Scientist: The target is the exodeoxyribonuclease 7 small subunit from Chloracidobacterium: MPTPKAPESLTYEAALAELEQIVQQMEDGQLPLEAALDLFERGMMLARHCRDRLLAAEQRIEIILKSADGSVITAPFAPTGDDADNE

The starting design is a 94-residue minibinder: MSEKEKKEKIKKRIKKILVLGMPIIRDAVDEGEKLLKEKGKKKSKVIRRFLRALRNFLGEDVFEELIKLIKESPKPTKENREKIADKIIKKLDQ

The predicted pose of the binder on its target:
């Protein structure tokens, strides 16, 4: 069994497909606690990756429409991102 | 490793999962208030199933409290996510 790739290297479709496999495992049976936690952690990473890729695509579409139309609301492009806080 | 240390390690893992997943859960809350784009329908179904699994894992009362705290916190900062996660971990101990 290969080690799962880092989510940042996956295409949107590959990440979504792996997330669906994780969901199926969670739905199919009783998992040991540690296995369930592994799948939740991996699944959240994949879900974040899918979200980030979709949001980036939406932002790109918004910018393209603004350029082509010439009359667009100035959308907040800068991430209001959950990860912007200092740690 | 003692039983207390095992429980604390598990709590830390659950907190990490909640903090990491807070934006996804917030999107799901917003989705219930908005129509989704056609392109996002498949993602929404997989995400909803994933969050249902999380709901079953945490328990309905705990998951409902999580949703309430997210709705009450309009600014999705890491500090606010950690505060919400800490409250949920405390509720799980009850």
């Amino acid at each position: 069994m290969p080690t799962p790739k880092a989510p940042e290297s996956l295409t949107y479709e590959a990440a979504l497909a792996e997330l669906e496999q994780i969901v199926q495992q969670m739905e199919d049976g009783q998992l040991p606690l540690e296995a369930a936690l592994d799948l939740f952690e991996r699944g959240m990473m994949l879900a974040r990756h899918c979200r980030d890729r979709l949001l980036a695509a939406e932002q790109r579409i918004e910018i393209i429409l603004k350029s082509a139309d010439g009359s667009v609301i100035t959308a907040p492009f800068a991430p209001t991102g959950d990860d912007a806080d200092n740690e | 490793m003692s039983e207390k240390e095992k429980k604390e390690k598990i709590k830390k893992r659950i907190k990490k999962i909640l903090v990491l997943g807070m934006p996804i859960i917030r999107d799901a809350v917003d989705e219930g208030e908005k129509l989704l784009k056609e392109k996002g329908k498949k993602k929404s179904k997989v995400i909803r199933r994933f969050l249902r699994a999380l709901r079953n894992f945490l328990g309905e009362d705990v998951f409902e409290e999580l949703i309430k705290l997210i709705k009450e916190s309009p600014k999705p900062t890491k500090e606010n996510r950690e505060k919400i996660a800490d409250k949920i971990i405390k509720k799980l101990d009850q």

Where do they meet?

Colleague: The binder's first two helices lie against a helical face of the target. Nonpolar target residues such as L19, V23, M26, L37, F40 and M44 are bordered by acidic E20, E27, D38 and E41 and basic R48 and R51. The structures and binding effects are all computed, not measured, and may be mistaken. Each mutant is compared with the parent sequence, meaning the best binder design so far.

Scientist: Binder I17, in helix 1, rests against target L37, F40, E41 and M44. What is the expected effect of I17W?

Colleague: It is expected to diminish binding greatly, and no reliable complex emerges. Isoleucine is already closely surrounded, so there is probably no room for tryptophan's double ring.

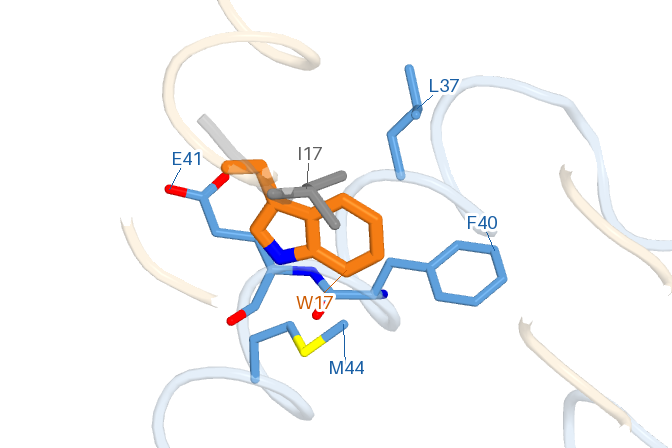
I17W overlaid on the parent complex by target L37, F40, E41 and M44, with the old side chain gray, the new one orange and target residues blue. Only one of the repeated predictions is pictured each time, with dashes for its possible hydrogen bonds; the text goes by what most predictions agree on, which may be fewer bonds.

Scientist: Binder K16, next door, lies along target E41 and forms a salt bridge with it. Would dropping K16Q from the panel mean missing a better binder?

Colleague: No, drop it; predicted binding declines steeply, with no dependable placement on the target. Glutamine is polar but uncharged, which suggests that the attraction to E41 matters.

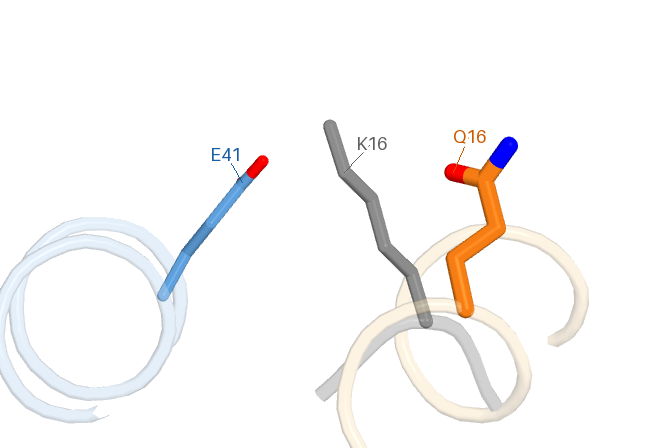
K16Q overlaid on the parent complex beside target E41.

Scientist: Binder A53, in helix 2, touches target M26 and F40, while binder E82, in helix 4, makes no lasting contact. Does A53D with E82Q sacrifice binding strength?

Colleague: Yes, much of it is predicted to go, and the arrangement becomes uncertain. Aspartate would put a negative charge against nonpolar residues and near target E27. That is a plausible cause, though E82Q could contribute.

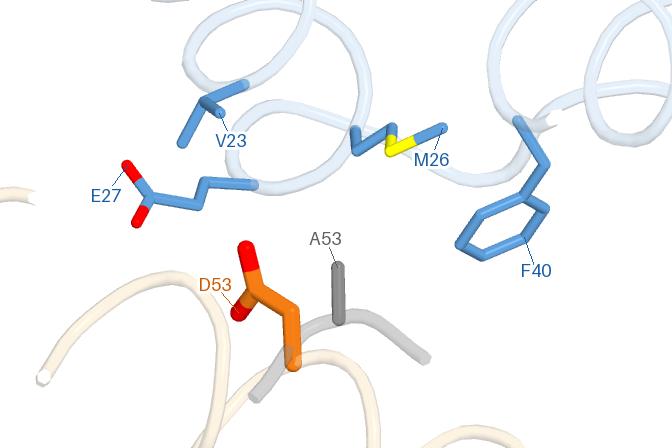
A53D overlaid on the parent complex near target M26, E27 and F40.

Scientist: Predict the outcome of A53W on complex formation, replacing that same small contact with target M26 and F40.

Colleague: Complex formation is predicted to be strongly disfavoured. Tryptophan keeps both contacts and reaches target A36, but binder I17 loses target L37, and binder F57 loses target L37 and F40. Binder R81 also comes close to the like-charged target R48. The ring seems to make room at its neighbours' expense.

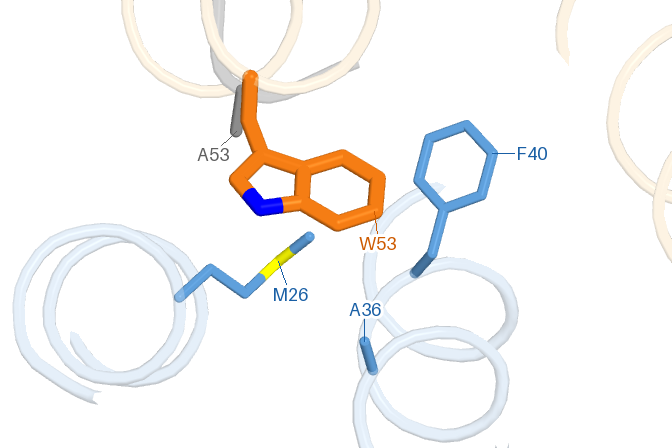
A53W with target M26, A36 and F40.

Scientist: Binder V46, in helix 2, nestles against target L16, L19 and E20. What should V46Y do to binding?

Colleague: It is expected to weaken it greatly. Tyrosine keeps those partners and hydrogen-bonds to E20, but the binder shifts. Binder R49 loses its salt bridge to target E20, and binder K43 loses target L54. One new bond apparently cannot repay the disturbance.

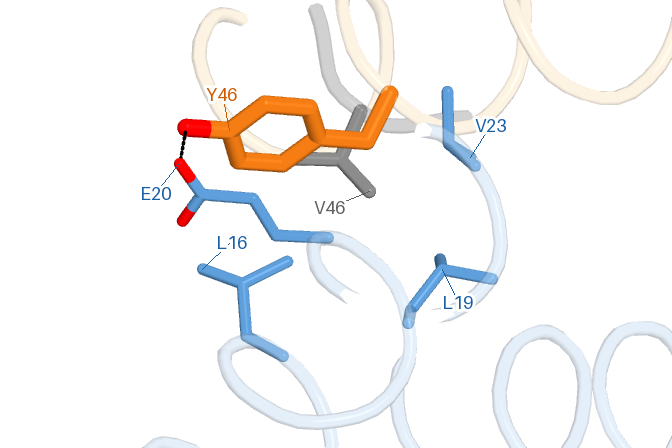
V46Y with target L16, L19, E20 and V23.

Scientist: Binder I10, in helix 1, touches target L33. Binder F50, in helix 2, sits among target L19, V23, M26, F40, G43 and M44. Would I miss a better binder by skipping I10F with F50W?

Colleague: No, predicted binding falls sharply, and no credible complex forms. Phenylalanine 50 may already fill its hollow, but both side chains grow, so either could be responsible.

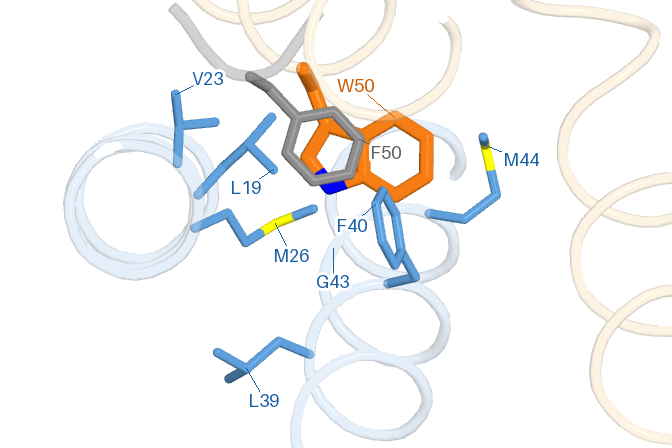
F50W among target L19, V23, M26, F40, G43 and M44.

Scientist: Binder I14, in helix 1, only grazes target L37. Does I14F cost binding strength?

Colleague: Yes, a great deal in the prediction, with no settled arrangement. So faint a contact doesn't explain that. Perhaps the ring disrupts the binder's own packing.

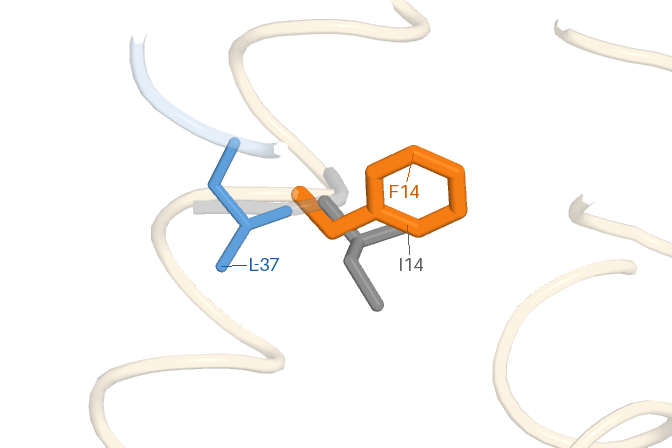
I14F overlaid on the parent complex near target L37.

Scientist: Binder L20, in helix 1, lies against target M44, M45 and R48, and its backbone hydrogen-bonds to R48. V46 meets target L16, L19 and E20. Predict complex formation for L20V with V46F.

Colleague: It is predicted to be strongly disfavoured, leaving no trustworthy structure. Phenylalanine may crowd position 46 as tyrosine seems to, while valine at 20 has less reach and suits a helix less well. Their effects can't be separated.

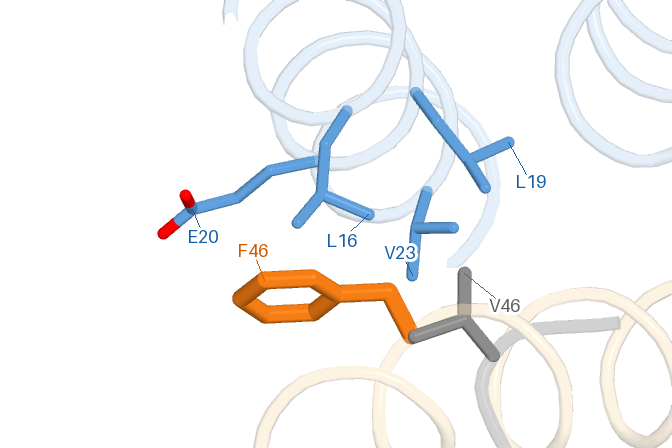
V46F with target L16, L19, E20 and V23.

Scientist: What is the expected effect of I10N with V46W, changing the contact with target L33 and the one with target L16, L19 and E20?

Colleague: It is expected to diminish binding, though less severely than the earlier mutants. Binder N10 touches target L33 and L37, while W46 leaves the two leucines for target E20 and V23. Binder F50 gains target I22, but binder K16 loses target E41, salt bridge included, and binder I24 loses target R51. Bulk at 46 may again be unsettling the fit, although I10N shares the suspicion.

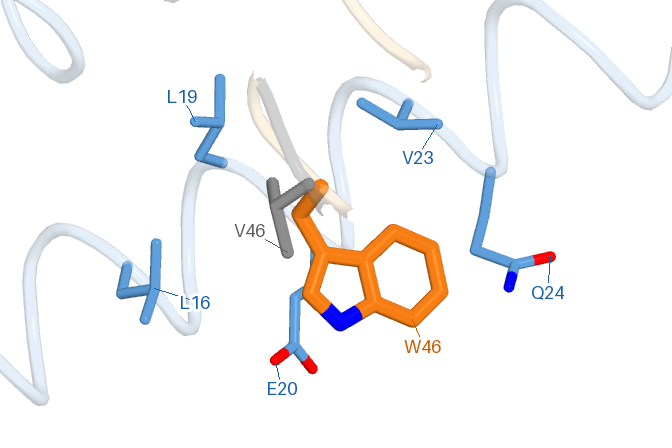
V46W with target L16, L19, E20, V23 and Q24.

Scientist: In helix 1, binder I10 contacts target L33 and binder V19 just brushes target R48. Is I10F with V19Y a better binder that I should keep on the panel?

Colleague: No, it is predicted to bind far more weakly and finds no convincing placement. Both mutants containing I10F fare badly, hinting that a ring fits poorly there, but neither tests it alone.

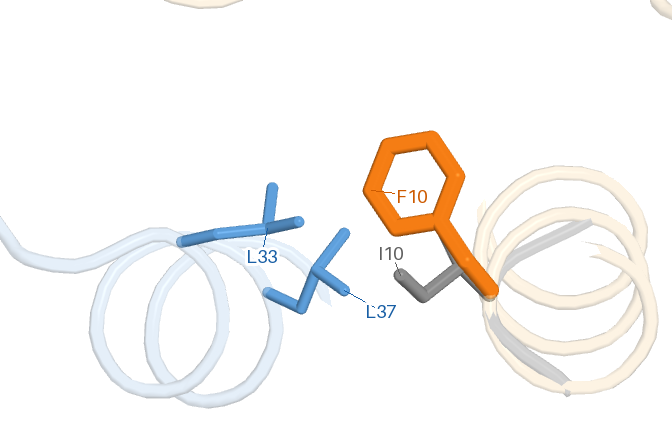
I10F overlaid on the parent complex near target L33 and L37.

Scientist: Binder P23, in helix 1, leans on target R51, and binder L54, in helix 2, on target F40. Does P23F with L54F sacrifice strength?

Colleague: Yes, the predicted loss is large and the complex poorly defined. Removing proline could reshape helix 1, or a ring at 54 could crowd F40. This pair doesn't tell us which.

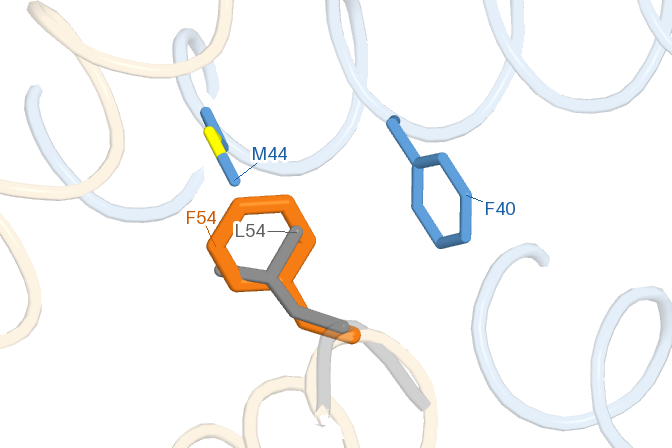
L54F with target F40 and M44.

Scientist: Binder K16 pairs with target E41, and F50 occupies the hollow around target V23, M26 and F40. Predict the outcome of K16R with F50S.

Colleague: Complex formation is predicted to be heavily disfavoured, with no reliable structure. Arginine retains the charge, whereas serine would leave a nonpolar hollow largely empty. I suspect F50S, though neither is tested separately.

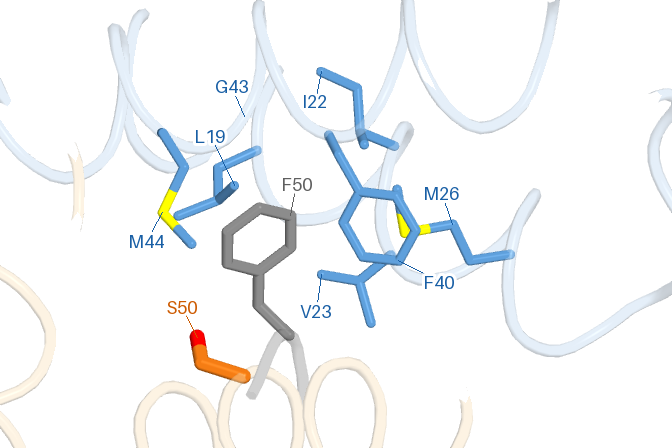
F50S overlaid on the parent complex among target L19, V23, M26, F40 and M44.

Scientist: In helix 1, binder R13 touches target L37 and forms salt bridges with target D38 and E41. Binder D27 touches and pairs with target R51. What should R13K with D27E do?

Colleague: It is expected to have about no effect, so the parent sequence stays. Binder K13 keeps arginine's contacts and also lies along target E41, while binder E27 still pairs with target R51. Charge seems to matter more here than exact shape.

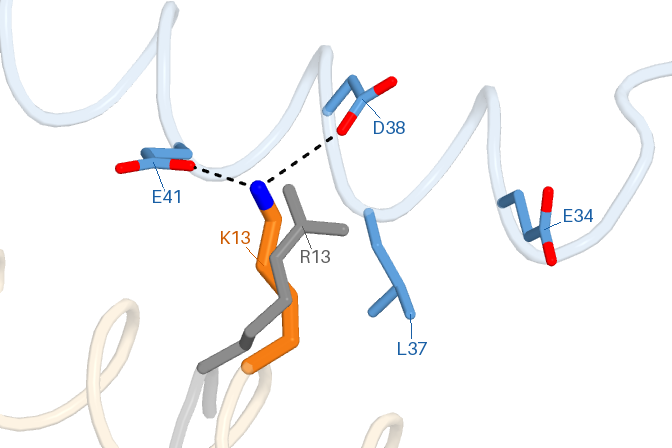
R13K with target E34, L37, D38 and E41.

Scientist: Binder I24, in helix 1, rests on target A47, R48 and R51. Binder L51, in helix 2, hardly reaches target M44. Would dropping I24K with L51I lose a better binder?

Colleague: No, drop it; predicted binding is much poorer and the placement uncertain. Lysine would bring a positive charge up to two arginines, a likely penalty, though L51I may also interfere.

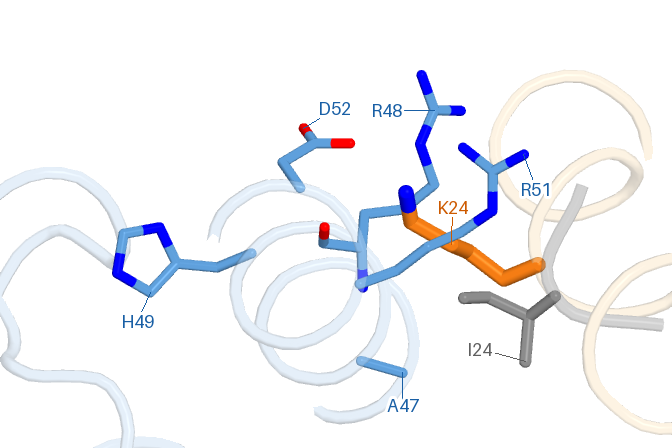
I24K overlaid on the parent complex near target A47, R48 and R51.

Scientist: Back at binder V46, against target L16, L19 and E20, does V46E give up binding strength?

Colleague: Yes, a large amount is predicted to go. Glutamate still touches target L19 and E20 but loses L16, and binder K43 loses target L54. Its negative charge sits close to E20 and probably repels it. With the aromatic mutants, this points to a compact, nonpolar residue here.

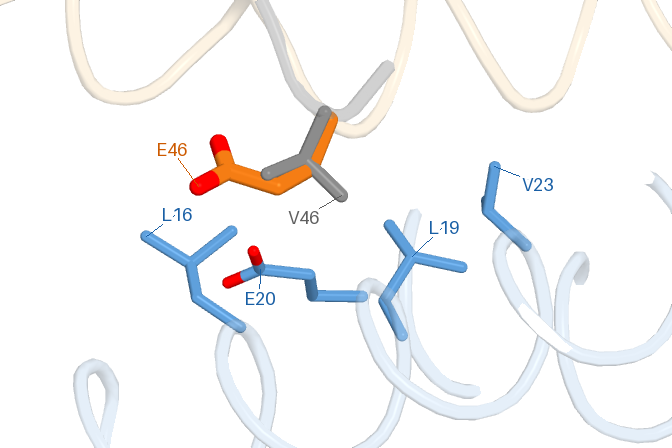
V46E with target L16, L19, E20 and V23.

Scientist: Predict complex formation for L51E, given binder L51's marginal contact with target M44.

Colleague: It is predicted to be strongly disfavoured, and no dependable complex appears. The contact alone can't account for this. Leucine may belong to the binder's core, where burying a charge would be costly.

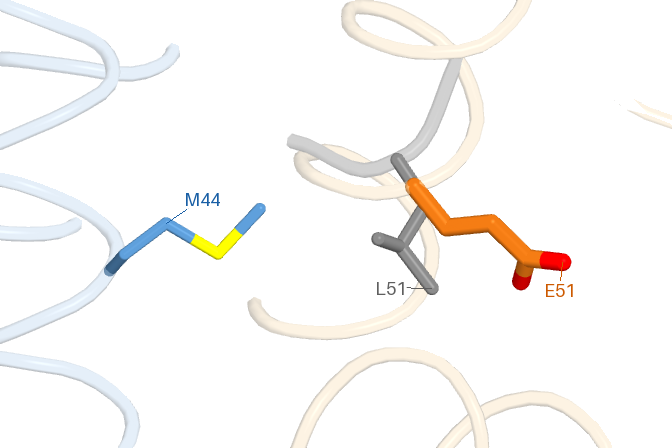
L51E near target M44.

Scientist: What is the expected effect of I17Y, where binder isoleucine meets target L37, F40, E41 and M44?

Colleague: It is expected to diminish binding sharply, again without a credible arrangement. As with tryptophan, the aromatic side chain is probably too large or the wrong shape.

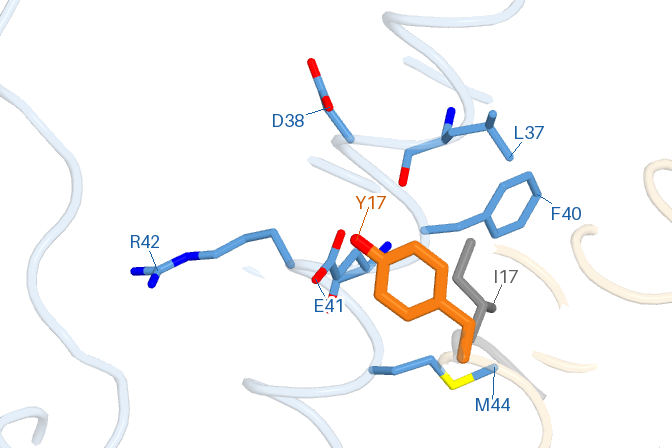
I17Y overlaid on the parent complex near target L37, F40, E41 and M44.

Scientist: Binder A53 touches target M26 and F40. Would dropping A53Q mean missing a better binder?

Colleague: Yes, keep it; it is predicted to bind better and becomes the parent sequence. Glutamine retains M26 and F40 and adds target E27. It plausibly succeeds by being slender and neutral, gaining reach without tryptophan's bulk or aspartate's charge.

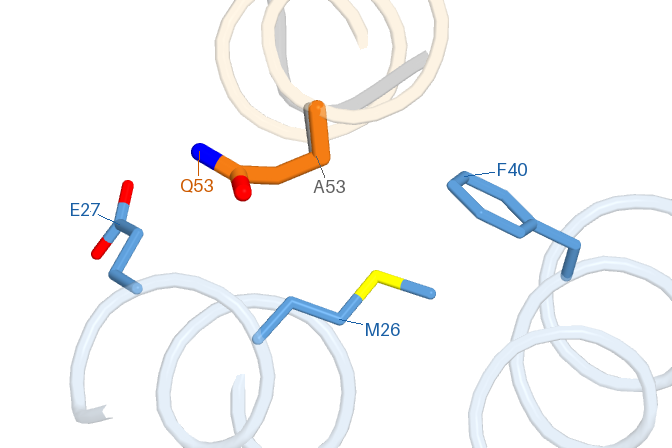
A53Q with target M26, E27 and F40.

Scientist: In this parent sequence, binder K43, in helix 2, touches target Y12, C50 and L54. Binder E38, in a loop, has no consistent contact. Does E38S with K43Y sacrifice strength?

Colleague: No, predicted strength improves, and both mutations are carried forward. Tyrosine keeps target C50 and L54 and trades Y12 for R51, while binder S38 still makes no lasting contact. Binder P23 regains target R51, and binder L20 loses target M44. An uncharged ring may suit this nonpolar patch beside an arginine better than lysine does, but E38S could help indirectly.

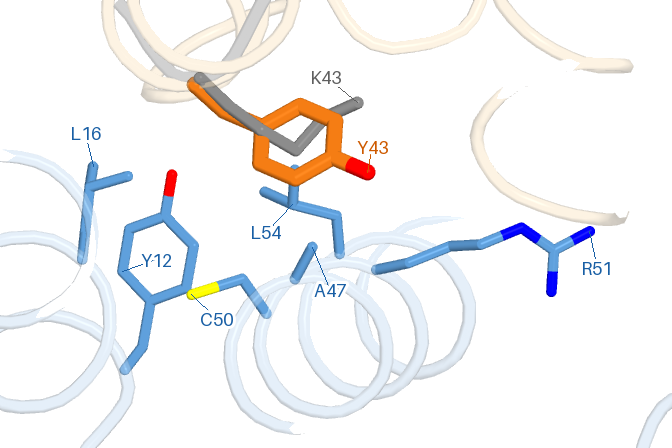
K43Y with target Y12, C50, R51 and L54.

Scientist: Which design is best overall?

Colleague: The one carrying E38S, K43Y and A53Q. It is predicted to bind far better than the start, with a confidently modelled interface: MSEKEKKEKIKKRIKKILVLGMPIIRDAVDEGEKLLKSKGKKYSKVIRRFLRQLRNFLGEDVFEELIKLIKESPKPTKENREKIADKIIKKLDQ

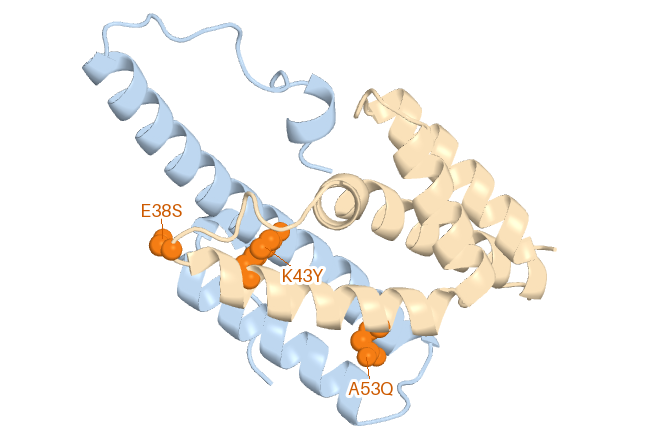
The final complex, with the target pale blue, the binder pale orange and side chains that differ from the start as orange spheres.

Scientist: So what does this target want from a binder?

Colleague: The predictions favour a closely fitted nonpolar centre. That means binder I17 against target L37, F40 and M44, binder F50 in the hollow around target V23, M26 and F40, and a compact V46 against target L16 and L19. Binder I10, I24, L54 and F57 extend this surface, though none is tested alone.

Around it, they favour complementary charges: positive at binder 13 and 16 for target D38 and E41, positive at 49 for target E20 and E27, and negative at 27 for target R51. At the edges, they favour neutral glutamine at binder 53 and, alongside serine at 38, tyrosine at 43.

They argue against aromatic rings at binder 14, 17 and 46, tryptophan at 53, removing the charge at 16, and glutamate at 46 or 51. Less certainly, avoid aspartate at 53, lysine at 24 and resizing F50. Even binder residues that scarcely reach the target, such as I14 and L51, are best left intact.